The target was an ArnR1-like winged helix-turn-helix domain-containing protein from Thermocladium, possibly a single domain of it.

Target sequence: MRDSKKKRSRIEIIADILKYLDNNGCSRPTRMSTALNLSYDKLMDYVKELAAKGMIETNIEGICITSRGLQFLREYIRWSSFAKSFGIDI

The site was a largely helical, hydrophobic surface bordered by basic residues. The binder was a 67-residue minibinder with a glutamate-rich N-terminal tail.

Starting sequence: EEEEEEEEDDEEFVRAMLRLIRIIKRKYPKDSPEYREFKEVFRRMVGVLTEFLDPRLVAEVFEELQQ

The predicted pose of the binder on its target:
Amino acid sequence: MRDSKKKRSRIEIIADILKYLDNNGCSRPTRMSTALNLSYDKLMDYVKELAAKGMIETNIEGICITSRGLQFLREYIRWSSFAKSFGIDI
Amino acid sequence: EEEEEEEEDDEEFVRAMLRLIRIIKRKYPKDSPEYREFKEVFRRMVGVLTEFLDPRLVAEVFEELQQ
């Protein structure tokens, strides 16, 4: 089996960010970067991309997931679970 | 001290997707409920893939499904 030190794909990192926000609500970047094992600069690159795609929004509450972001996350989880049932980690 | 921040490898992700497609095609007839469910899940994911992955890589995955 893979161990946890392997690279994450862009899609996996994006899913991790959205999952964090779904679980924790609107959140601050510094706490997120530590929890998601990303440098602050790298996290903010993803935040910029996700905001541009409408999957998150940033306001005075912090970084918040949108309904579009939730929809993406749920579809990714469904697909990831399906792949895992065949021994494929995605 | 941070865990290894990894630059993602889109090609490795695509290879995993191709492997999954080959398994499904080998295991299930194209008119089976299982294959139909796979195509529905995959179709939903394709829209997401095109937002984040090189279109050429996404085309490889889609081409494999078509065969």
């Amino acid at each position: 089996m893979r161990d946890s030190k392997k690279k994450r794909s862009r899609i996996e990192i994006i899913a991790d960010i959205l999952k964090y926000l779904d679980n924790n609500g609107c959140s601050r970047p510094t706490r997120m970067s530590t929890a998601l094992n990303l440098s602050y600069d790298k996290l903010m690159d993803y935040v910029k991309e996700l905001a541009a795609k409408g999957m998150i929004e940033t306001n005075i509450e912090g970084i918040c997931i949108t309904s579009r972001g939730l929809q993406f996350l749920r579809e990714y989880i469904r697909w990831s679970s399906f792949a895992k049932s065949f021994g494929i980690d995605i | 001290e941070e865990e290894e921040e990894e630059e993602e490898d889109d090609e490795e992700f695509v290879r995993a997707m191709l492997r999954l497609i080959r398994i499904i095609k080998r295991k299930y007839p194209k008119d089976s409920p299982e294959y139909r469910e796979f195509k529905e899940v995959f179709r939903r994911m394709v829209g997401v893939l095109t937002e984040f992955l090189d279109p050429r890589l996404v085309a490889e995955v889609f081409e494999e499904l078509q065969q």

At the start, binder helix 1 lay against target I11, W79 and the stretch from F82 to I90. Helix 2 ran past target W79, Y76 and F72 and set binder F52 in a pocket that included target I14, L50 and M55.

Nothing was measured experimentally: all structures and binding effects were computational predictions. Each design was made from the best one so far, called the reference, and compared with it.

## Design 1: E6S+I23T+F52L

With E6S+I23T+F52L, the binder was predicted to hold the target about as firmly. Leucine at 52 kept target I11, I14, M55 and F72 but no longer reached E49, L50 or K53, while its backbone gained a hydrogen bond to target R10. The smaller T23 only grazed target F86 and I88, and S6 in the tail had no lasting partner. A new contact between binder V48 and target E75 may have helped offset the losses. The starting design remained the reference.

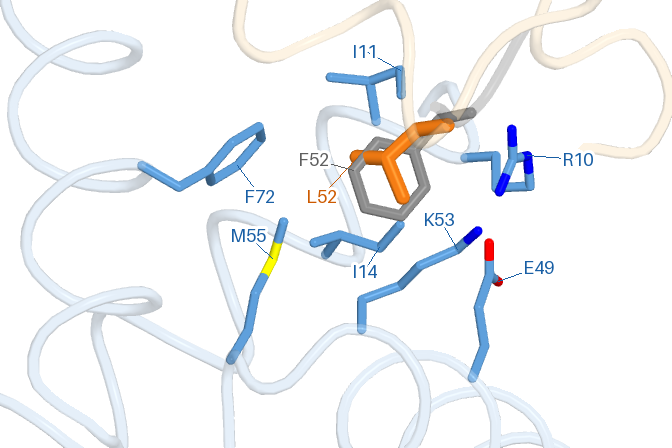
F52L, with the old side chain in gray, the new one in orange and target R10, I11, I14, E49, K53, M55 and F72 in blue. Dashes in these pictures mark polar contacts in a single prediction; the text goes by what most predictions agree on, which may be fewer bonds.

## Design 2: E4L+E7I+F38L

E4L+E7I+F38L, compared with the reference, was predicted to preserve affinity. Tail position 4 had no stable contact before or after, and I7, at the start of helix 1, only brushed target K7 and R8. On helix 2, leucine at 38 rested against target F82 as phenylalanine had, apparently an adequate hydrophobic substitute in this setting. None of the replacements was kept.

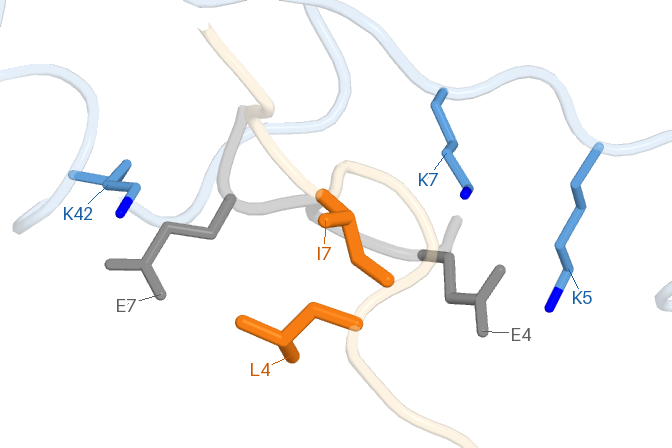
E7I and E4L, with target K5, K7 and K42.

## Design 3: E4K+M45A+E51A

E4K+M45A+E51A had no clear effect on predicted binding. On helix 2, A45 kept target W79 but lost Y76, and A51 gave up the salt bridge to target R68 and most of the contact with K53. In exchange, binder K4 met target N37, and binder V48 and L49 reached target E75 and Y76, respectively. Gains and losses may have cancelled, and the reference stood.

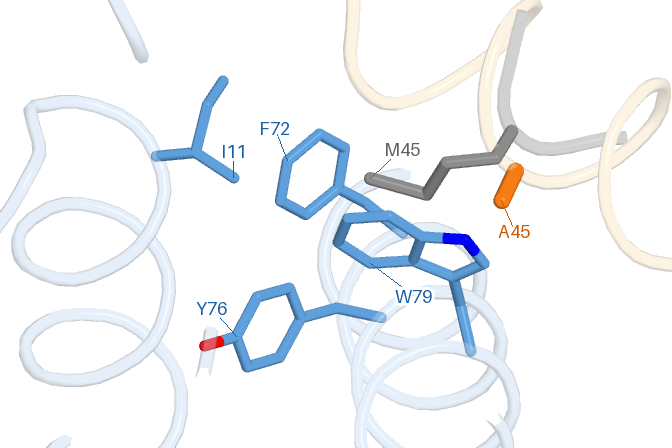
M45A, with target I11, F72, Y76 and W79.

## Design 4: E6W+Y28L+F52E

For E6W+Y28L+F52E, the computed call was worse. Glutamate at 52 left the pocket that phenylalanine had filled and formed a salt bridge with target R10. The binder shifted, and its E51 lost target K53. Neither loop replacement, W6 or L28, found a steady partner. A charge is costly to bury among hydrophobic side chains, so F52E was the likeliest cause, although it was not tested alone. The set was dropped.

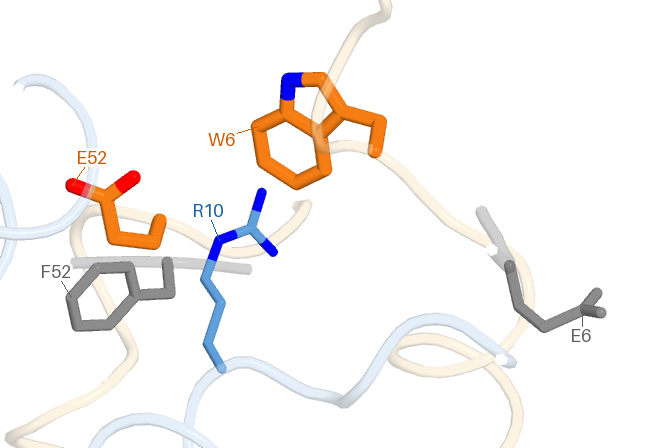
F52E and E6W, with target R10 and the old binder laid onto the new pose.

## Design 5: E3N

The short version for E3N: likely no change in predicted binding. Glutamate at this tail position had only skimmed target N37, and asparagine made no lasting contact, so there was probably little to lose. Binder D10 gained target R10 and binder F38 gained target W79, without evident benefit. E3N was not kept.

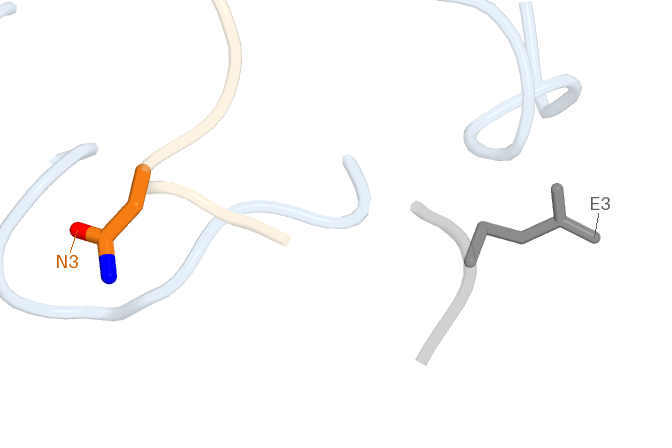
E3N, with the old binder laid onto the new pose and no target residue near enough to draw.

## Design 6: D9N+I23L+R44H

With D9N+I23L+R44H present, the binder's grip was expected to stay about the same. N9 remained at the fringe of the target's N-terminal loop, and L23 kept target F86 but lost I88. H44 removed a positive charge from beside target R78, which should ease repulsion. Elsewhere, binder D10 gained a hydrogen bond to the backbone of target R10, while binder E51 lost its own to target K53. With no net gain, the reference was unchanged.

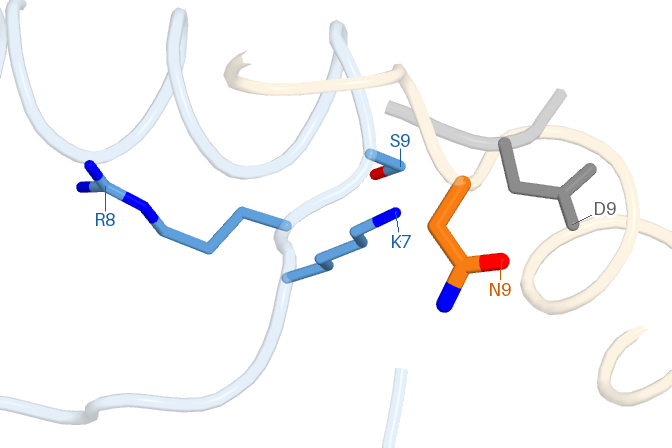
D9N, with target K7, R8 and S9.

## Design 7: R44K+M45Q+E51F

With R44K+M45Q+E51F, the modelled binder held the target about as firmly. K44 was no longer close to the like charge of target R78, but the polar Q45 kept only target W79, losing Y76. F51 lay against target K53 and could not form the salt bridge to R68. The binder's N-terminal residues picked up contacts with target K7, S39 and K42, perhaps compensating. Nothing was carried forward.

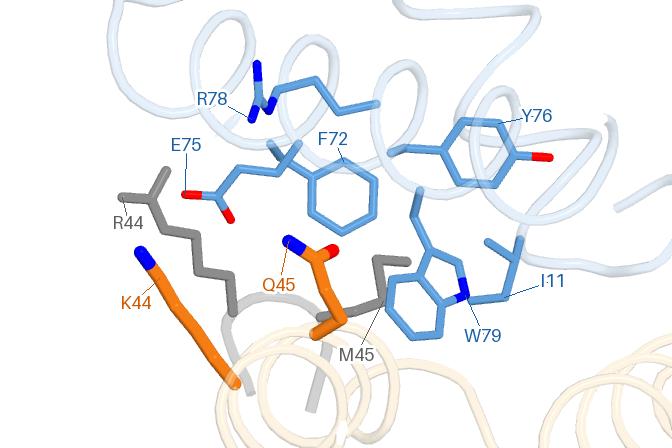
M45Q and R44K, with target I11, F72, E75, Y76, R78 and W79.

## Design 8: E6R+L20V+M45F

E6R+L20V+M45F, compared with the reference, was predicted to enhance affinity. F45 kept methionine's contacts with target Y76 and W79 and added E75; a broad ring plausibly suited this aromatic patch. On helix 1, the shorter V20 traded target F86 for W79 while retaining A83 and I88. R6 lay against target R10 despite their like charges. No replacement was isolated, so the credit belonged to the set, and all three entered the new reference.

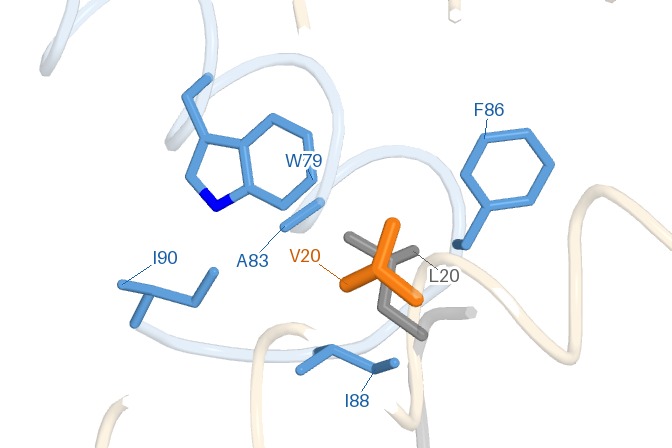
L20V, with target W79, A83, F86, I88 and I90.

## Design 9: V41D

V41D improved predicted binding. Valine on helix 2 had simply rested against target R78. Aspartate kept that contact, added a salt bridge to the arginine and also touched target W79. Pairing a basic residue at the edge of the hydrophobic surface probably explained the gain. Nearby packing rearranged too: binder M17 and V20 lost target W79, while binder V20, F45 and L49 gained target F82, I90 and F72, respectively. V41D was carried forward.

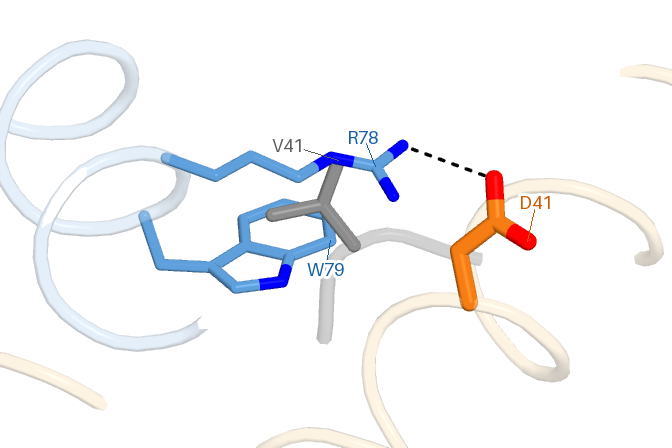
V41D, with target R78 and W79.

## Design 10: E5G+E34T+E51A

For E5G+E34T+E51A, the computed call was better. Position 5 exchanged a salt bridge with target K7 for a backbone-to-backbone hydrogen bond with target R8. Glycine's flexibility may have let the tail settle, since binder E4 now engaged target K7 and R8, binder E3 paired with target K42, and binder R6 left the like-charged target R10. A51 lost the salt bridge to target R68 but kept the backbone hydrogen bond to K53. Position 34 stayed out of contact. The contributions could not be separated, and all three replacements joined the reference.

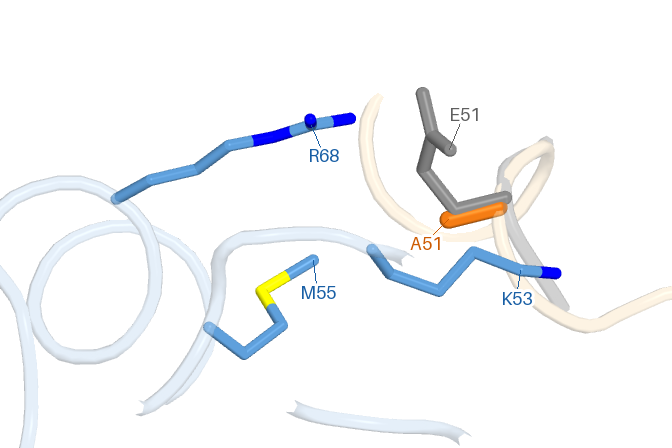
E51A, with target K53, M55 and R68.

## Design 11: M17F

The short version for M17F: likely far worse binding, by the prediction. Methionine on helix 1 had only grazed target I90, whereas phenylalanine pressed against target W79. At the same time, binder F38 lost target W79, binder D41 lost its packing against target R78, and binder F45 lost target I90. The rigid ring seemed to crowd a region that was already well filled. It was discarded.

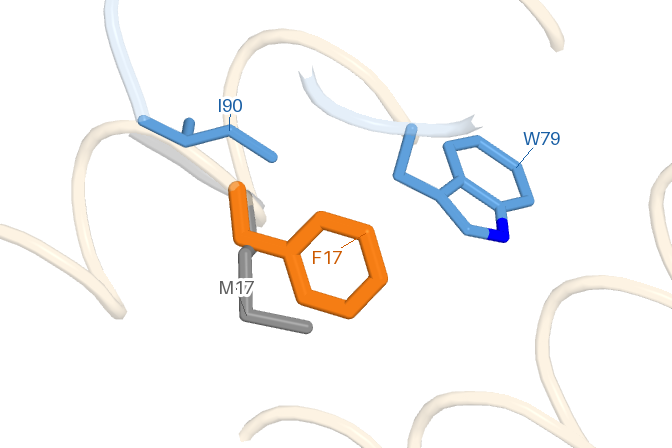
M17F, with target W79 and I90.

## Design 12: D10W

Provided D10W was present, the binder's hold was expected to tighten. Aspartate near the start of helix 1 had formed a salt bridge with target R10. Tryptophan lay along that arginine and extended to target I11 and I14, while binder G5 and E7 also gained contacts with target R10. Covering this hydrophobic surface apparently outweighed the loss of that salt bridge and of another between binder D9 and target K7. This design became the reference.

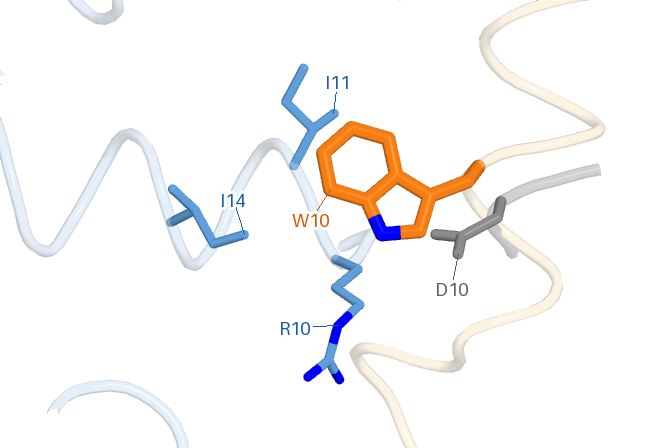
D10W, with target R10, I11 and I14.

## Design 13: E2G+E3A+L49A

With E2G+E3A+L49A, the binder was predicted to hold the target far less firmly. The two tail replacements removed salt bridges to target K7 and K42, and binder E4 lost contacts with target K7 and R8. On helix 2, alanine at 49 scarcely reached target F72, against which leucine had rested. Both charge pairing and hydrophobic contact were reduced, and this design alone could not apportion the damage. The reference stood.

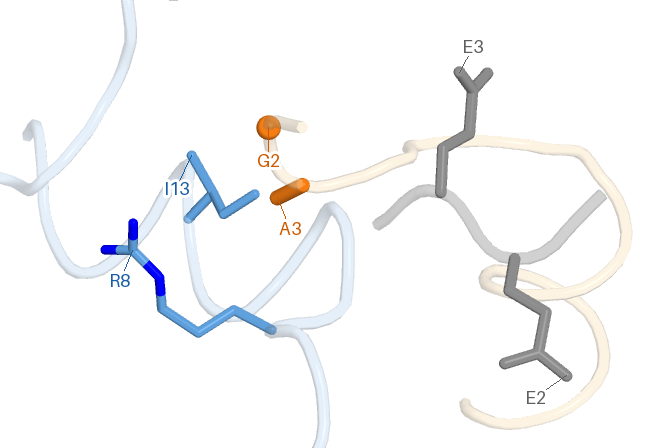
E3A and E2G, with target R8 and I13 and the old binder laid onto the new pose.

## Design 14: F38M

F38M, compared with the reference, was predicted to reduce affinity sharply. Phenylalanine had lain against target W79, but the methionine variant could not be placed reliably, so no new contacts explained the result. Leucine had been tolerated here in design 2, when the position faced target F82. The ring may have become more important once it met W79, and binder F38 was retained.

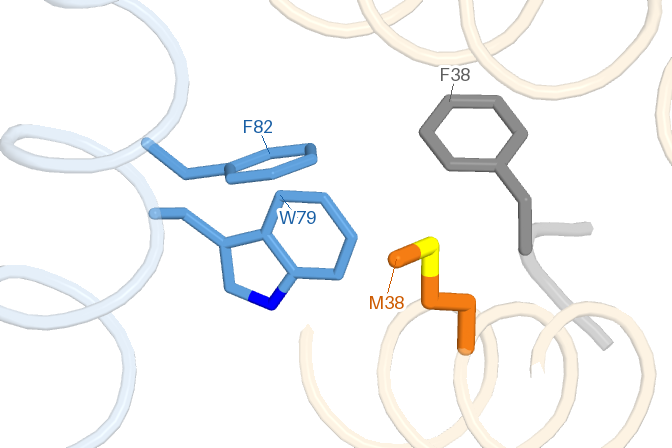
F38M, with target W79 and F82.

## Design 15: W10H

W10H greatly weakened predicted binding. The smaller, more polar histidine lost target I11 and I14 and made only glancing contact with target R10. Binder E4 also let go of target R8. This supported the inference that position 10 benefited from a large hydrophobic surface, which a small aromatic ring could not supply. Tryptophan stayed.

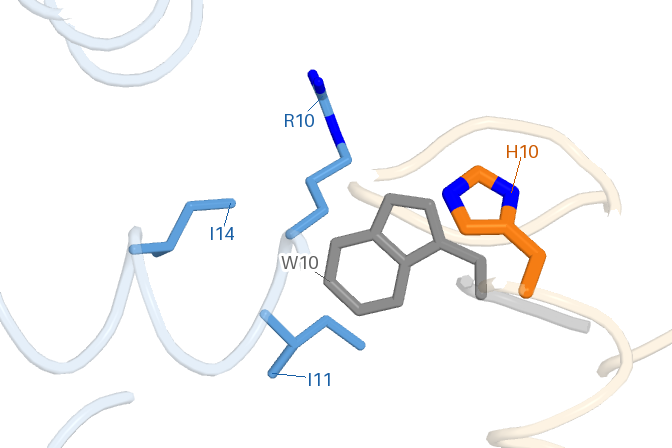
W10H, with target R10, I11 and I14.

## Design 16: L49A

For L49A alone, the computed call was far worse. Alanine again gave up most of leucine's contact with target F72, and binder E4 again lost contacts with target K7 and R8, although the tail sequence was intact. L49A was therefore sufficient for a large loss like that in design 13, perhaps by leaving a gap beside target F72. The value of binder E2 and E3 remained unresolved. The reference kept L49.

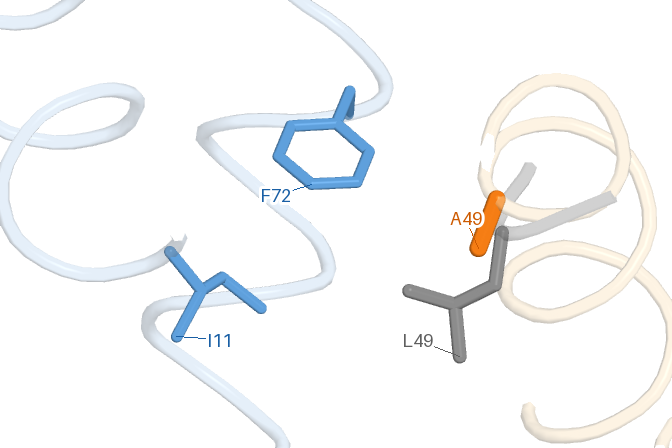
L49A, with target I11 and F72.

## Design 17: F38M+L49A+L53I

The short version for F38M+L49A+L53I: much worse binding was predicted. M38 touched target W79 and F82, but A49 once more fell short of firm contact with target F72. Binder loop position 53 had no steady partner with either side chain. Binder E7, D41 and V48 lost packing against target R10, W79 and E75, respectively. F38M and L49A had each been damaging alone, and L53I did not rescue them. The set was dropped.

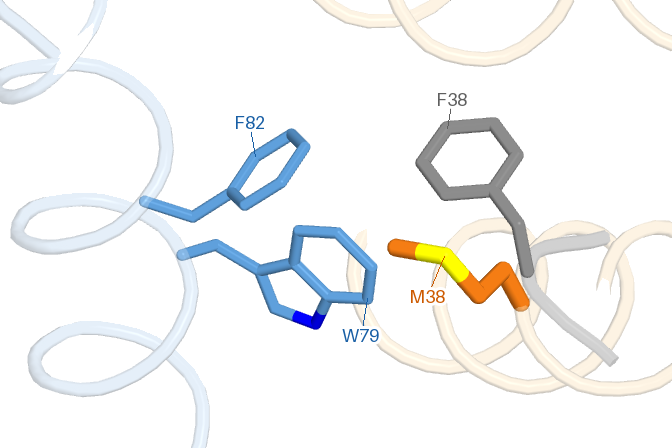
F38M, with target W79 and F82.

## What the predictions favored

Design 12 was the best overall, with far better predicted binding than the start and a confidently modelled interface. It carried E5G+E6R+D10W+L20V+E34T+V41D+M45F+E51A.

Final sequence: EEEEGREEDWEEFVRAMLRVIRIIKRKYPKDSPTYREFKEDFRRFVGVLTAFLDPRLVAEVFEELQQ

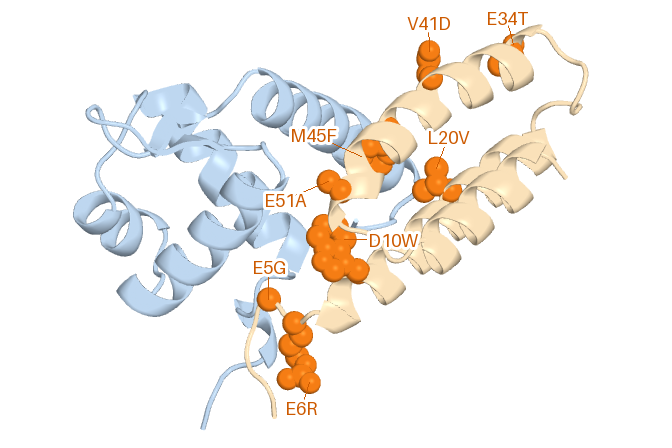
The final complex, with the target in pale blue, the binder in pale orange and side chains that differ from the start as orange spheres.

The predictions favored a continuous hydrophobic face across both binder helices. Single replacements gave the clearest evidence: tryptophan at 10 over target R10, I11 and I14, phenylalanine at 38 against target W79, and leucine at 49 against target F72. Binder F45 and V20 were supported only as part of a set. Position 52 appeared to need a hydrophobic side chain, with phenylalanine or leucine tolerated. Binder F13, I23, I24, F42 and V48 completed the face.

At the basic rim, the predictions favored aspartate at binder 41 opposite target R78 and, less certainly, a flexible acidic tail along target K7, R8 and K42. The salt bridge from binder 51 to target R68 was dispensable. The changes to avoid in the binder were a charge at 52, phenylalanine at 17 beside the already surrounded target W79, and smaller side chains at 10, 38 or 49 once that packing was established.